# Fitting a nanobody to carboxymuconolactone decarboxylase

A surface made largely of small side chains and exposed backbone gives a binder little to grip. This site on carboxymuconolactone decarboxylase from Brevundimonas posed that problem: an alanine-rich helix lay beside a loop containing proline and glycine, with charges of both signs scattered around them. A nanobody had to cover the nonpolar patches while accommodating their polar neighbours.

The target sequence: MPDAERAGRGAAYMATLDPGLEGALRKGMAPIAPDFADMMVEFGYGEMMSRPGLDPKSRQMVTLGALAALGHPVDQLKGHINGALSVGVTPAEIVEALMQVALYAGFPAATNALRVAKRVFADRGVSPLPATGEL

The starting nanobody: QVQLQESGGGVVGPGGSLRLACAFSGRTSNIWLMAWFRQTPGEERDFVAAILWSIGKASYGDFVEGRFTITRDNAKNTVNLQMNFLKPEDTADYYCAAFVSGSPDEPSDYWGQGTQVTVSS

The predicted pose of the binder on its target:
């Protein structure tokens, strides 16, 4: 079989981040912009995020930095922190990426993003800090 | 540079079980995701299941409804799809795919030749 269609690659990629992600996206866009959902699945995940030049963990780190620097897309930041954990980015790595945002977008943006991460970590029962028995 | 070989397809009655296997070889160090897709004649390929190769986390298409399980064996470079409670709607060609990263000069994915699953009364 030749290459998968962008839609198939997009579906597989989104399922690794959050198995409900595609369904929620399509449901949310259906009443206002259903083709925008197609574009996000096919181009966003099926082509851009699936490009082989950068590994999936690194792609999530770039995404977190961009969303944190924008500041406004808090729901998208929360969802992508969950997605990063799902693909094996550690809580400590997420904190490192969000702290770096302070250099380019200021401490308020970085602090707000870290608070979103703190909430996600609490919900998932994970910690970015070393186990207490080692310290 | 990844070669994939599916096996385990066949004919089974409704409610039956099959176990598909995918053996892969070649330049496998860049594989980050292994996946199963299926296709019926005249239709687009549907996503069935995927497993993140590094951590073993599985994900499934909605129509699976808990009936299938994807697993991996890192030592043997194989991925399996256990298919239970099969329905006539599950009749399709099943394809294994490897998604790769970290090498911009290569394609994003590689595919096997497929294995036929037929669920008939």
């Amino acid at each position: 079989m030749p290459d998968a269609e962008r839609a198939g690659r997009g579906a597989a990629y989104m399922a690794t981040l959050d198995p409900g992600l595609e369904g929620a996206l399509r449901k949310g866009m259906a009443p206002i912009a259903p083709d925008f959902a197609d574009m996000m699945v096919e181009f966003g995940y099926g082509e851009m995020m699936s490009r082989p030049g950068l590994d999936p963990k690194s792609r999530q780190m770039v995404t977190l930095g961009a969303l944190a620097a924008l500041g406004h897309p808090v729901d998208q930041l929360k969802g992508h922190i969950n997605g990063a954990l799902s693909v094996g980015v550690t809580p400590a790595e997420i904190v490192e990426a969000l702290m770096q945002v302070a250099l380019y977008a200021g401490f308020p943006a970085a602090t707000n993003a870290l608070r979103v991460a703190k909430r996600v970590f609490a919900d998932r029962g994970v910690s970015p800090l070393p186990a207490t028995g080692e310290l | 540079q990844v070669q994939l070989q599916e096996s385990g397809g066949g004919v089974v009655g409704p409610g039956g079980s099959l176990r598909l296997a995918c053996a892969f070889s070649g330049r496998t160090s860049n594989i980050w995701l292994m996946a199963w897709f299926r296709q019926t004649p005249g239709e687009e390929r549907d996503f069935v299941a995927a497993i993140l190769w590094s951590i073993g986390k599985a994900s499934y298409g909605d129509f699976v409804e808990g009936r299938f399980t994807i697993t991996r064996d890192n030592a043997k470079n194989t991925v399996n799809l256990q298919m239970n409670f099969l329905k006539p709607e599950d009749t399709a060609d099943y394809y294994c795919a490897a998604f790769v990263s970290g090498s911009p000069d290569e394609p994003s994915d590689y595919w096997g030749q497929g294995t036929q699953v037929t669920v008939s009364s």

Residues are numbered sequentially along each chain, not by an antibody scheme. All structures here were predicted, and every effect reflects a computed assessment of the interface rather than a measurement.

At the start, the nanobody's CDR1 loop and framework residues F37 and F47 lay against the target helix that includes G8 through T16. CDR2 met the end of that helix and target S86 and V87, while CDR3 ran past target R9 and the loop at P52. Each round applied mutations to the best design so far.

Round 1. I55G in CDR2 was combined with G102E and P104L in CDR3. I55 had grazed target S86, G102 had made a backbone hydrogen bond with target P52, and P104 had rested on target G53. The predicted loss was large, and no reliable pose emerged. Replacing a glycine and a proline may have reshaped CDR3, though no single mutation could be blamed.

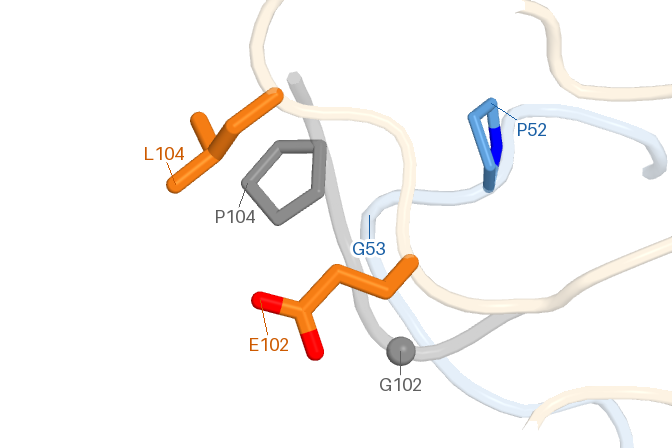
G102E and P104L near target P52 and G53, with the variant overlaid on the earlier pose, old side chains in gray, new ones in orange and target residues in blue. These views use one predicted model apiece and draw its polar contacts as dashes; the text counts only contacts that most of the models share.

Round 2. L33Y and L52V changed two leucines: L33 in CDR1 had touched target A12 and T16, and L52 in CDR2 had touched target T16 and V87. The variant scored far below the starting design and could not be placed with confidence. Both leucines met the same threonine, so enlarging one and shortening the other may have spoiled a shared fit.

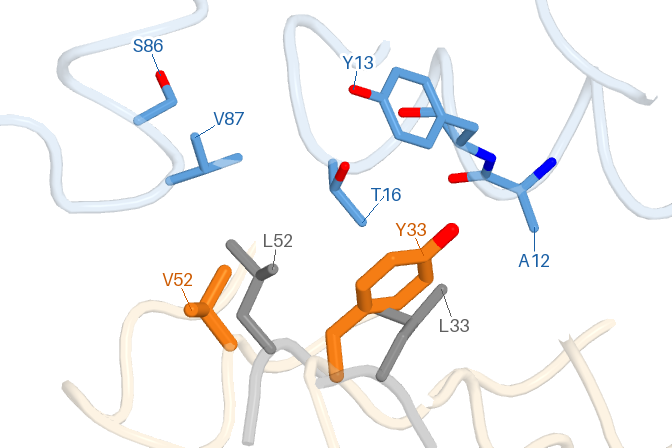
L33Y and L52V beside target A12, T16 and V87.

Round 3. K57R replaced a CDR2 lysine that hydrogen-bonded to target S86 and sat near the like charge of target R124. Predicted affinity was essentially unchanged, and the mutation was not kept. The arginine lay against S86 and bonded to its backbone, apparently trading one polar contact for a comparable one.

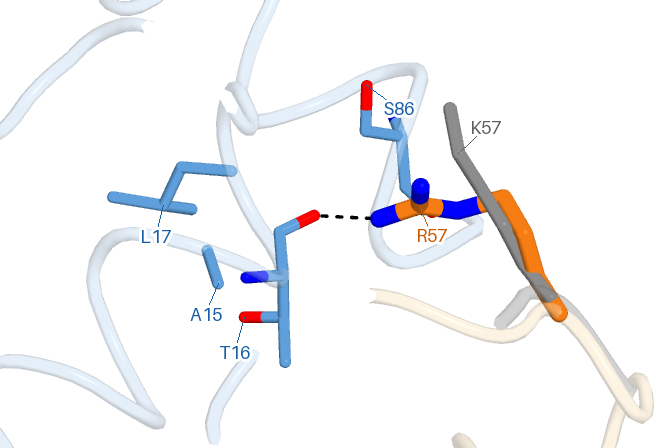
Binder K57R with target A15, T16, L17 and S86.

Round 4. S108R put a long, charged side chain in CDR3, where serine had leaned on target P52. It scored level with the starting design, which stayed in place. The arginine formed a salt bridge with target E47 and hydrogen bonds to S50 and the backbone of G46 and E47. It also pressed close to target R9 and R51, so repulsion may have cancelled the benefit.

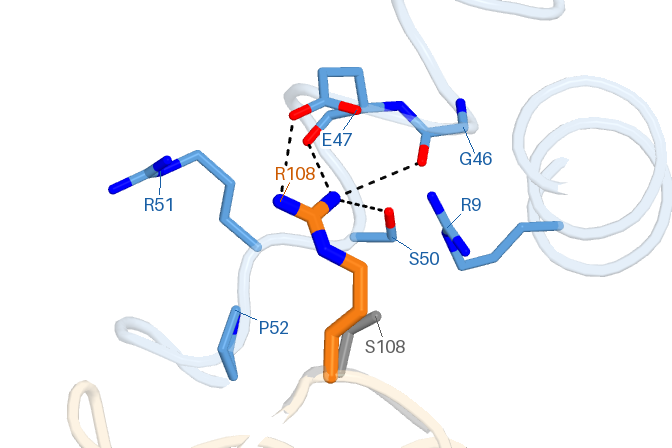
S108R among target R9, E47, S50, R51 and P52.

Round 5. K57V removed the binder lysine that bonded to target S86, while S101L replaced a CDR3 serine that skimmed target P52, L54, D55 and P56. The pair was computed to be neutral and was set aside. V57 had no lasting contact, and L101 settled against target D55. Binder S103 and P104 lost their hold on target P52 and G53, perhaps offsetting the new packing.

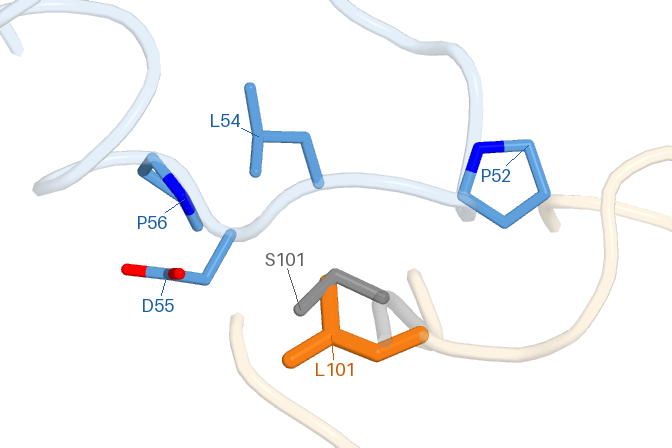
S101L beside target P52, L54, D55 and P56.

Round 6. S59A, G102Q and D109N came together. S59 in CDR2 had hydrogen-bonded to the backbone of target A15, G102 to that of target P52, and D109 in CDR3 had only brushed target R9. The modelled interface deteriorated, leaving no dependable pose. Losing the serine hydroxyl or the glycine's flexibility could have contributed, but the effects could not be separated.

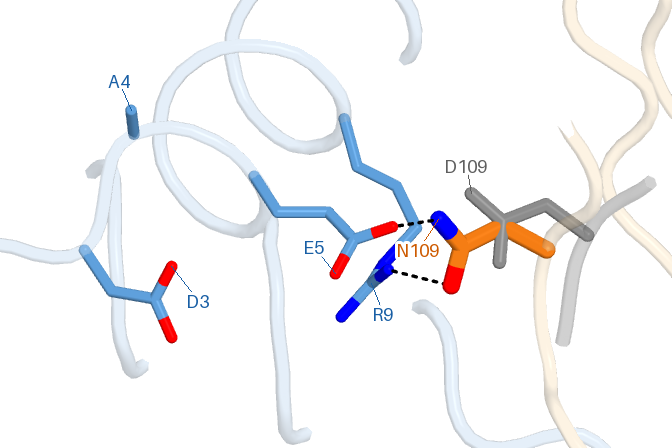
D109N near target D3, A4, E5 and R9.

Round 7. D109K alone reversed the charge of the aspartate lying at the edge of target R9. Predicted affinity was far lower. There was no trustworthy structure to inspect, but a lysine beside that arginine would plausibly have been repelled.

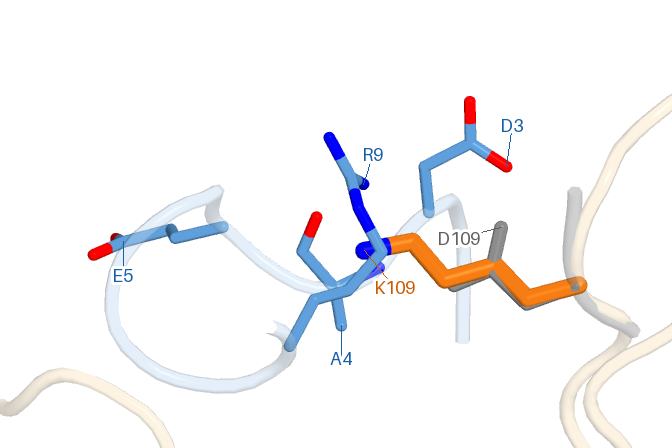
D109K, overlaid on the earlier pose, with target D3, A4, E5 and R9.

Round 8. L33I and L52S altered the leucines that between them covered target A12, T16 and V87. This was computed to be strongly unfavorable, and the binder's position became uncertain. Isoleucine branches closer to the backbone than leucine, and serine gives up most of the nonpolar surface, so either might have loosened the packing.

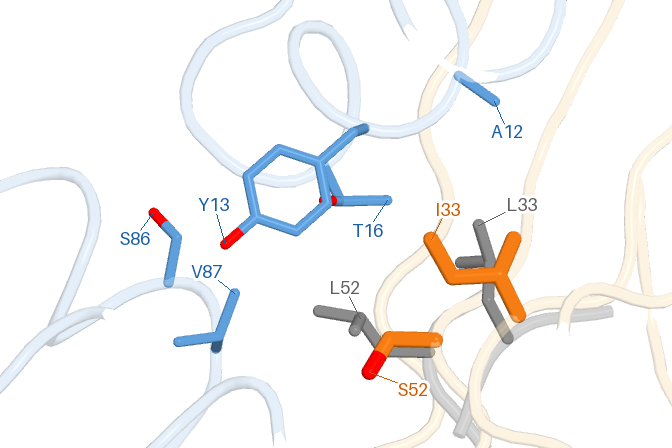
L33I and L52S near target A12, T16 and V87.

Round 9. K57R and S59V changed the CDR2 residues that hydrogen-bonded to target S86 and A15, respectively. The variant scored above the starting design and became the best design so far. R57 now bonded to the backbone of target T16, and V59 covered A15 and T16, although binder L33 slipped off target A12 and binder L52 off target V87. Since K57R alone had been neutral, the gain probably came from valine's fit on these small residues, by itself or in concert with the arginine.

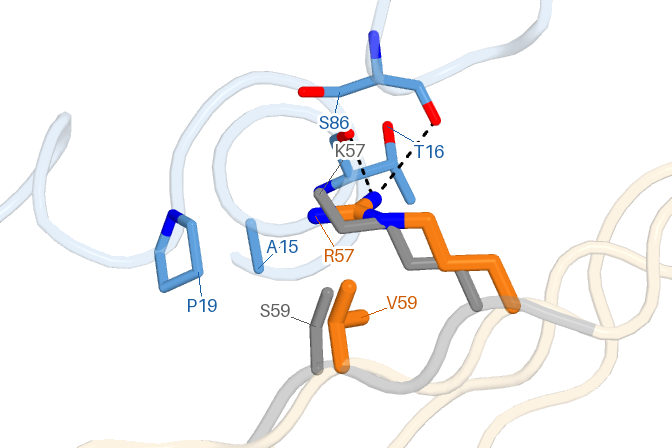
Binder K57R and S59V with target A15, T16, P19 and S86.

Round 10. L52M was paired with D109F. In the updated design, L52 touched target T16, while D109 formed a salt bridge with target R9 but lay near the negative charge of target E5. There was no clear predicted gain or loss, and neither mutation was retained. M52 reached target V87 as well as T16, and F109 lay against R9. Added packing and relief from E5 may have balanced the missing salt bridge.

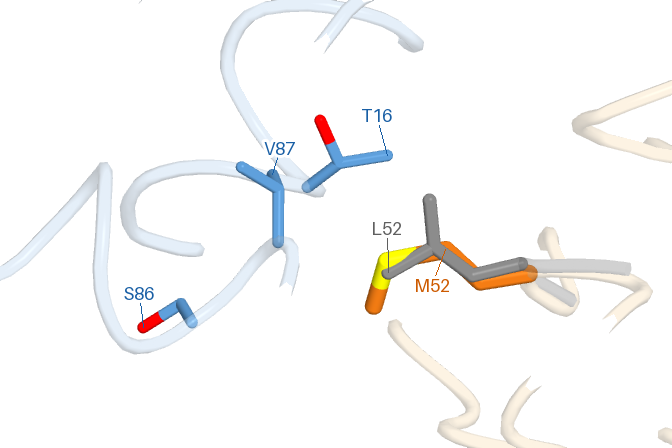
L52M beside target T16, S86 and V87.

Round 11. L52Y, S103T and D109L replaced the leucine on target T16, a CDR3 serine whose backbone bonded to target P52, and the aspartate paired with target R9. The result fell far below the best design so far, with no convincing pose. Tyrosine may have been too bulky where flexible methionine had fitted, or threonine's branch may have strained CDR3.

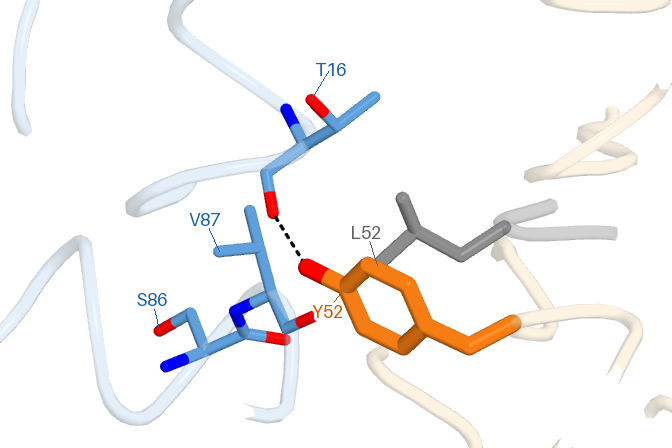
L52Y with target T16, S86 and V87.

Round 12. W32F changed the CDR1 tryptophan resting on target Y13 and P56. It came with V59W, at the contact with target A15 and T16, and S103T, at the backbone bond to target P52. The modelled interface deteriorated sharply, and its geometry was unresolved. Shrinking one packing residue and greatly enlarging another were both plausible causes.

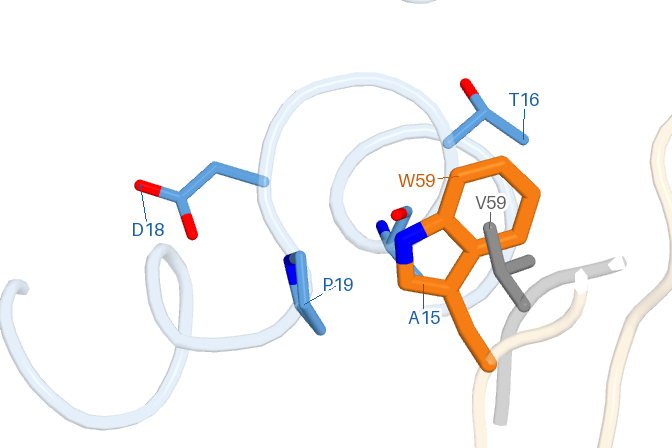
V59W near target A15, T16, D18 and P19.

Round 13. L33A and S108A trimmed side chains that touched target T16 and P52, respectively. A large predicted loss followed, without a reliable pose. Alanine may have been too short to reach the helix from position 33, though the loss of the serine hydroxyl could also have mattered.

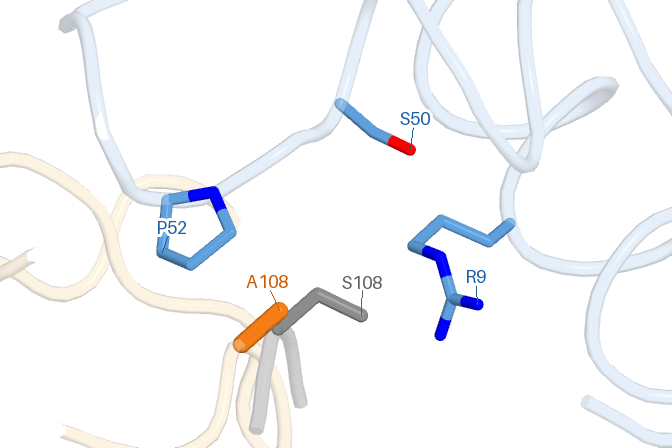
S108A beside target R9, S50 and P52.

Round 14. D109S removed the charge that had paired with target R9 while sitting close to target E5. Predicted affinity was higher, and the mutation was carried forward. S109 still touched R9, binder S108 gained contact with R9 and a hydrogen bond to the backbone of target S50, and framework W111 met target E5. A small, neutral residue probably eased the repulsion and let its neighbours settle closer, which the bulkier phenylalanine of round 10 may not have allowed.

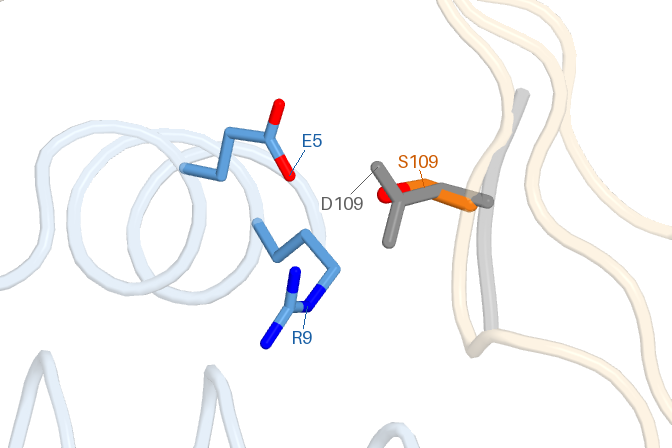
D109S with target E5 and R9.

Round 15. W32F was tested alone, reducing the ring system that lay on target Y13 and P56. It was computed to be highly unfavorable, and no credible pose was found. Phenylalanine probably could not span the surface that tryptophan covered. This mutation might therefore have been enough to explain round 12, leaving the effects of its companions there unknown.

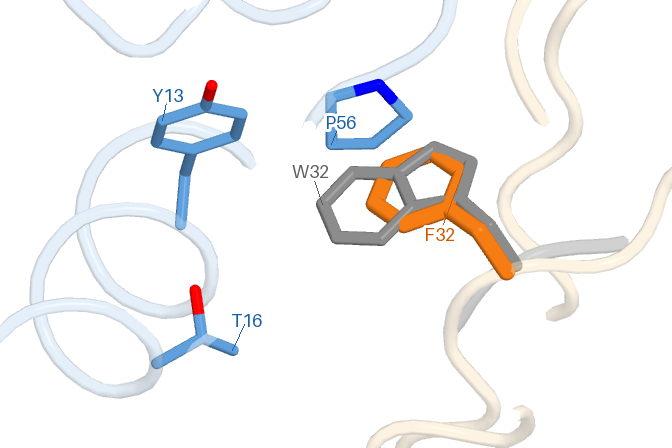
W32F near target Y13, T16 and P56.

Round 16. S54D, F99L and S103N were introduced together. S54 in CDR2 had no persistent partner, F99 in CDR3 lay on target R9 and A12, and S103 bonded through its backbone to target P52. The modelled interface improved, and all three were kept. D54 formed a salt bridge with the target's K57, L99 stayed on R9, and N103 preserved the backbone bond. Binder L33 also regained target A12, and binder S109 hydrogen-bonded to R9. The new charge pair was an appealing explanation, but it was never tested alone.

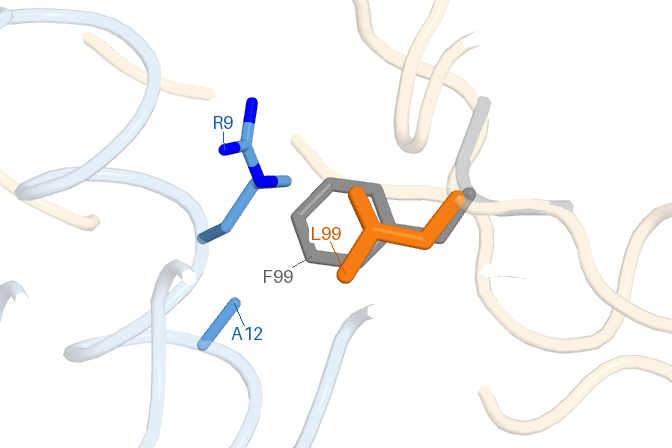
F99L beside target R9 and A12.

Round 17. L33I, P107Y and S108F changed the leucine on target A12 and T16, a CDR3 proline glancing off target P52, and the serine that touched target R9 and bonded to S50. Predicted affinity was much lower, and the binder could not be positioned reliably. The aromatic rings may have crowded CDR3, although L33I had also been part of the large loss in round 8.

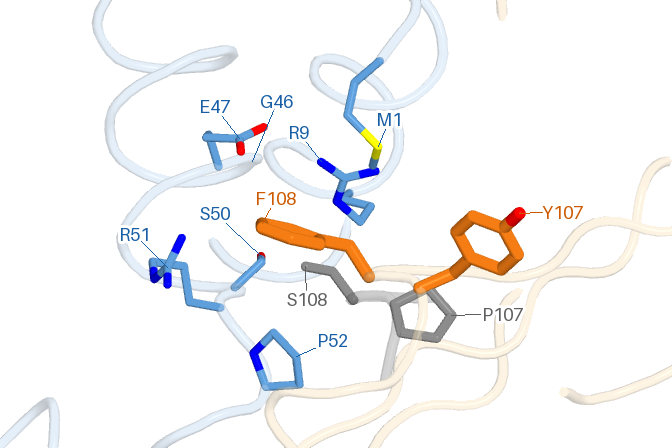
S108F and P107Y among target R9, E47, S50, R51 and P52.

Round 18. R57I replaced the binder arginine that hydrogen-bonded to the backbone of target T16 and lay against S86. The variant scored below the best design so far and was dropped. Isoleucine only grazed S86, and its side chain could not supply the hydrogen bond. Valine had been tolerated here in round 5, alongside S101L, so this position may have mattered more once R57 and V59 were both present.

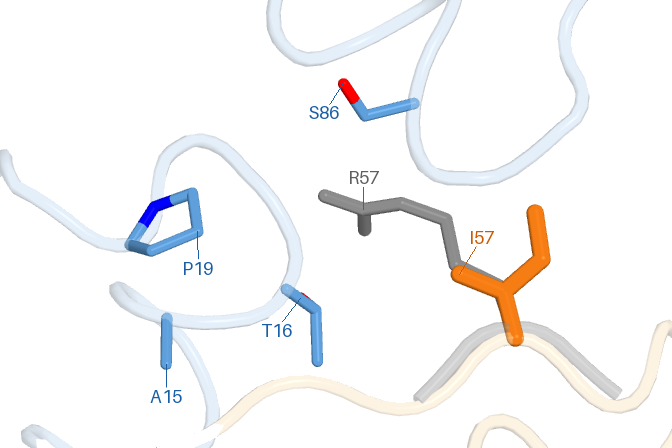
Binder R57I with target A15, T16, P19 and S86.

The best design overall came from round 16. It carried S54D, K57R, S59V, F99L, S103N and D109S, scored far above the start, and had a confidently predicted interface.

The final sequence: QVQLQESGGGVVGPGGSLRLACAFSGRTSNIWLMAWFRQTPGEERDFVAAILWDIGRAVYGDFVEGRFTITRDNAKNTVNLQMNFLKPEDTADYYCAALVSGNPDEPSSYWGQGTQVTVSS

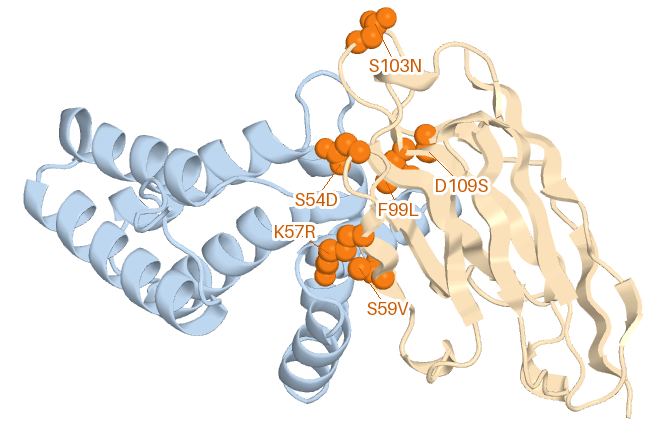
The whole final complex, with the target in pale blue, the binder in pale orange and side chains that differ from the start as orange spheres.

For this target, the predictions favored closely fitted nonpolar packing along the helix. Tryptophan at binder position 32, on target Y13 and P56, had the most direct support. Leucine was preferred at 33, and leucine or methionine at 52, although changes there always came with other mutations. Binder V59 covered target A15 and T16, and L99 lay on target R9. Framework F37 and F47 extended this surface but were never varied.

Around that core, the predictions favored well-placed polar groups: arginine at binder position 57 to reach the backbone of target T16, probably aspartate at 54 to face target K57, and small, neutral serines at 108 and 109 beside target S50 and R9. The best design also kept G102 and P104 in the CDR3 stretch that followed the target's P52 loop, with serine or asparagine able to make the backbone bond at 103. The clearest things to avoid were a smaller ring at 32, a positive charge at 109, and swapping the hydrogen-bonded arginine at 57 for a shorter nonpolar side chain.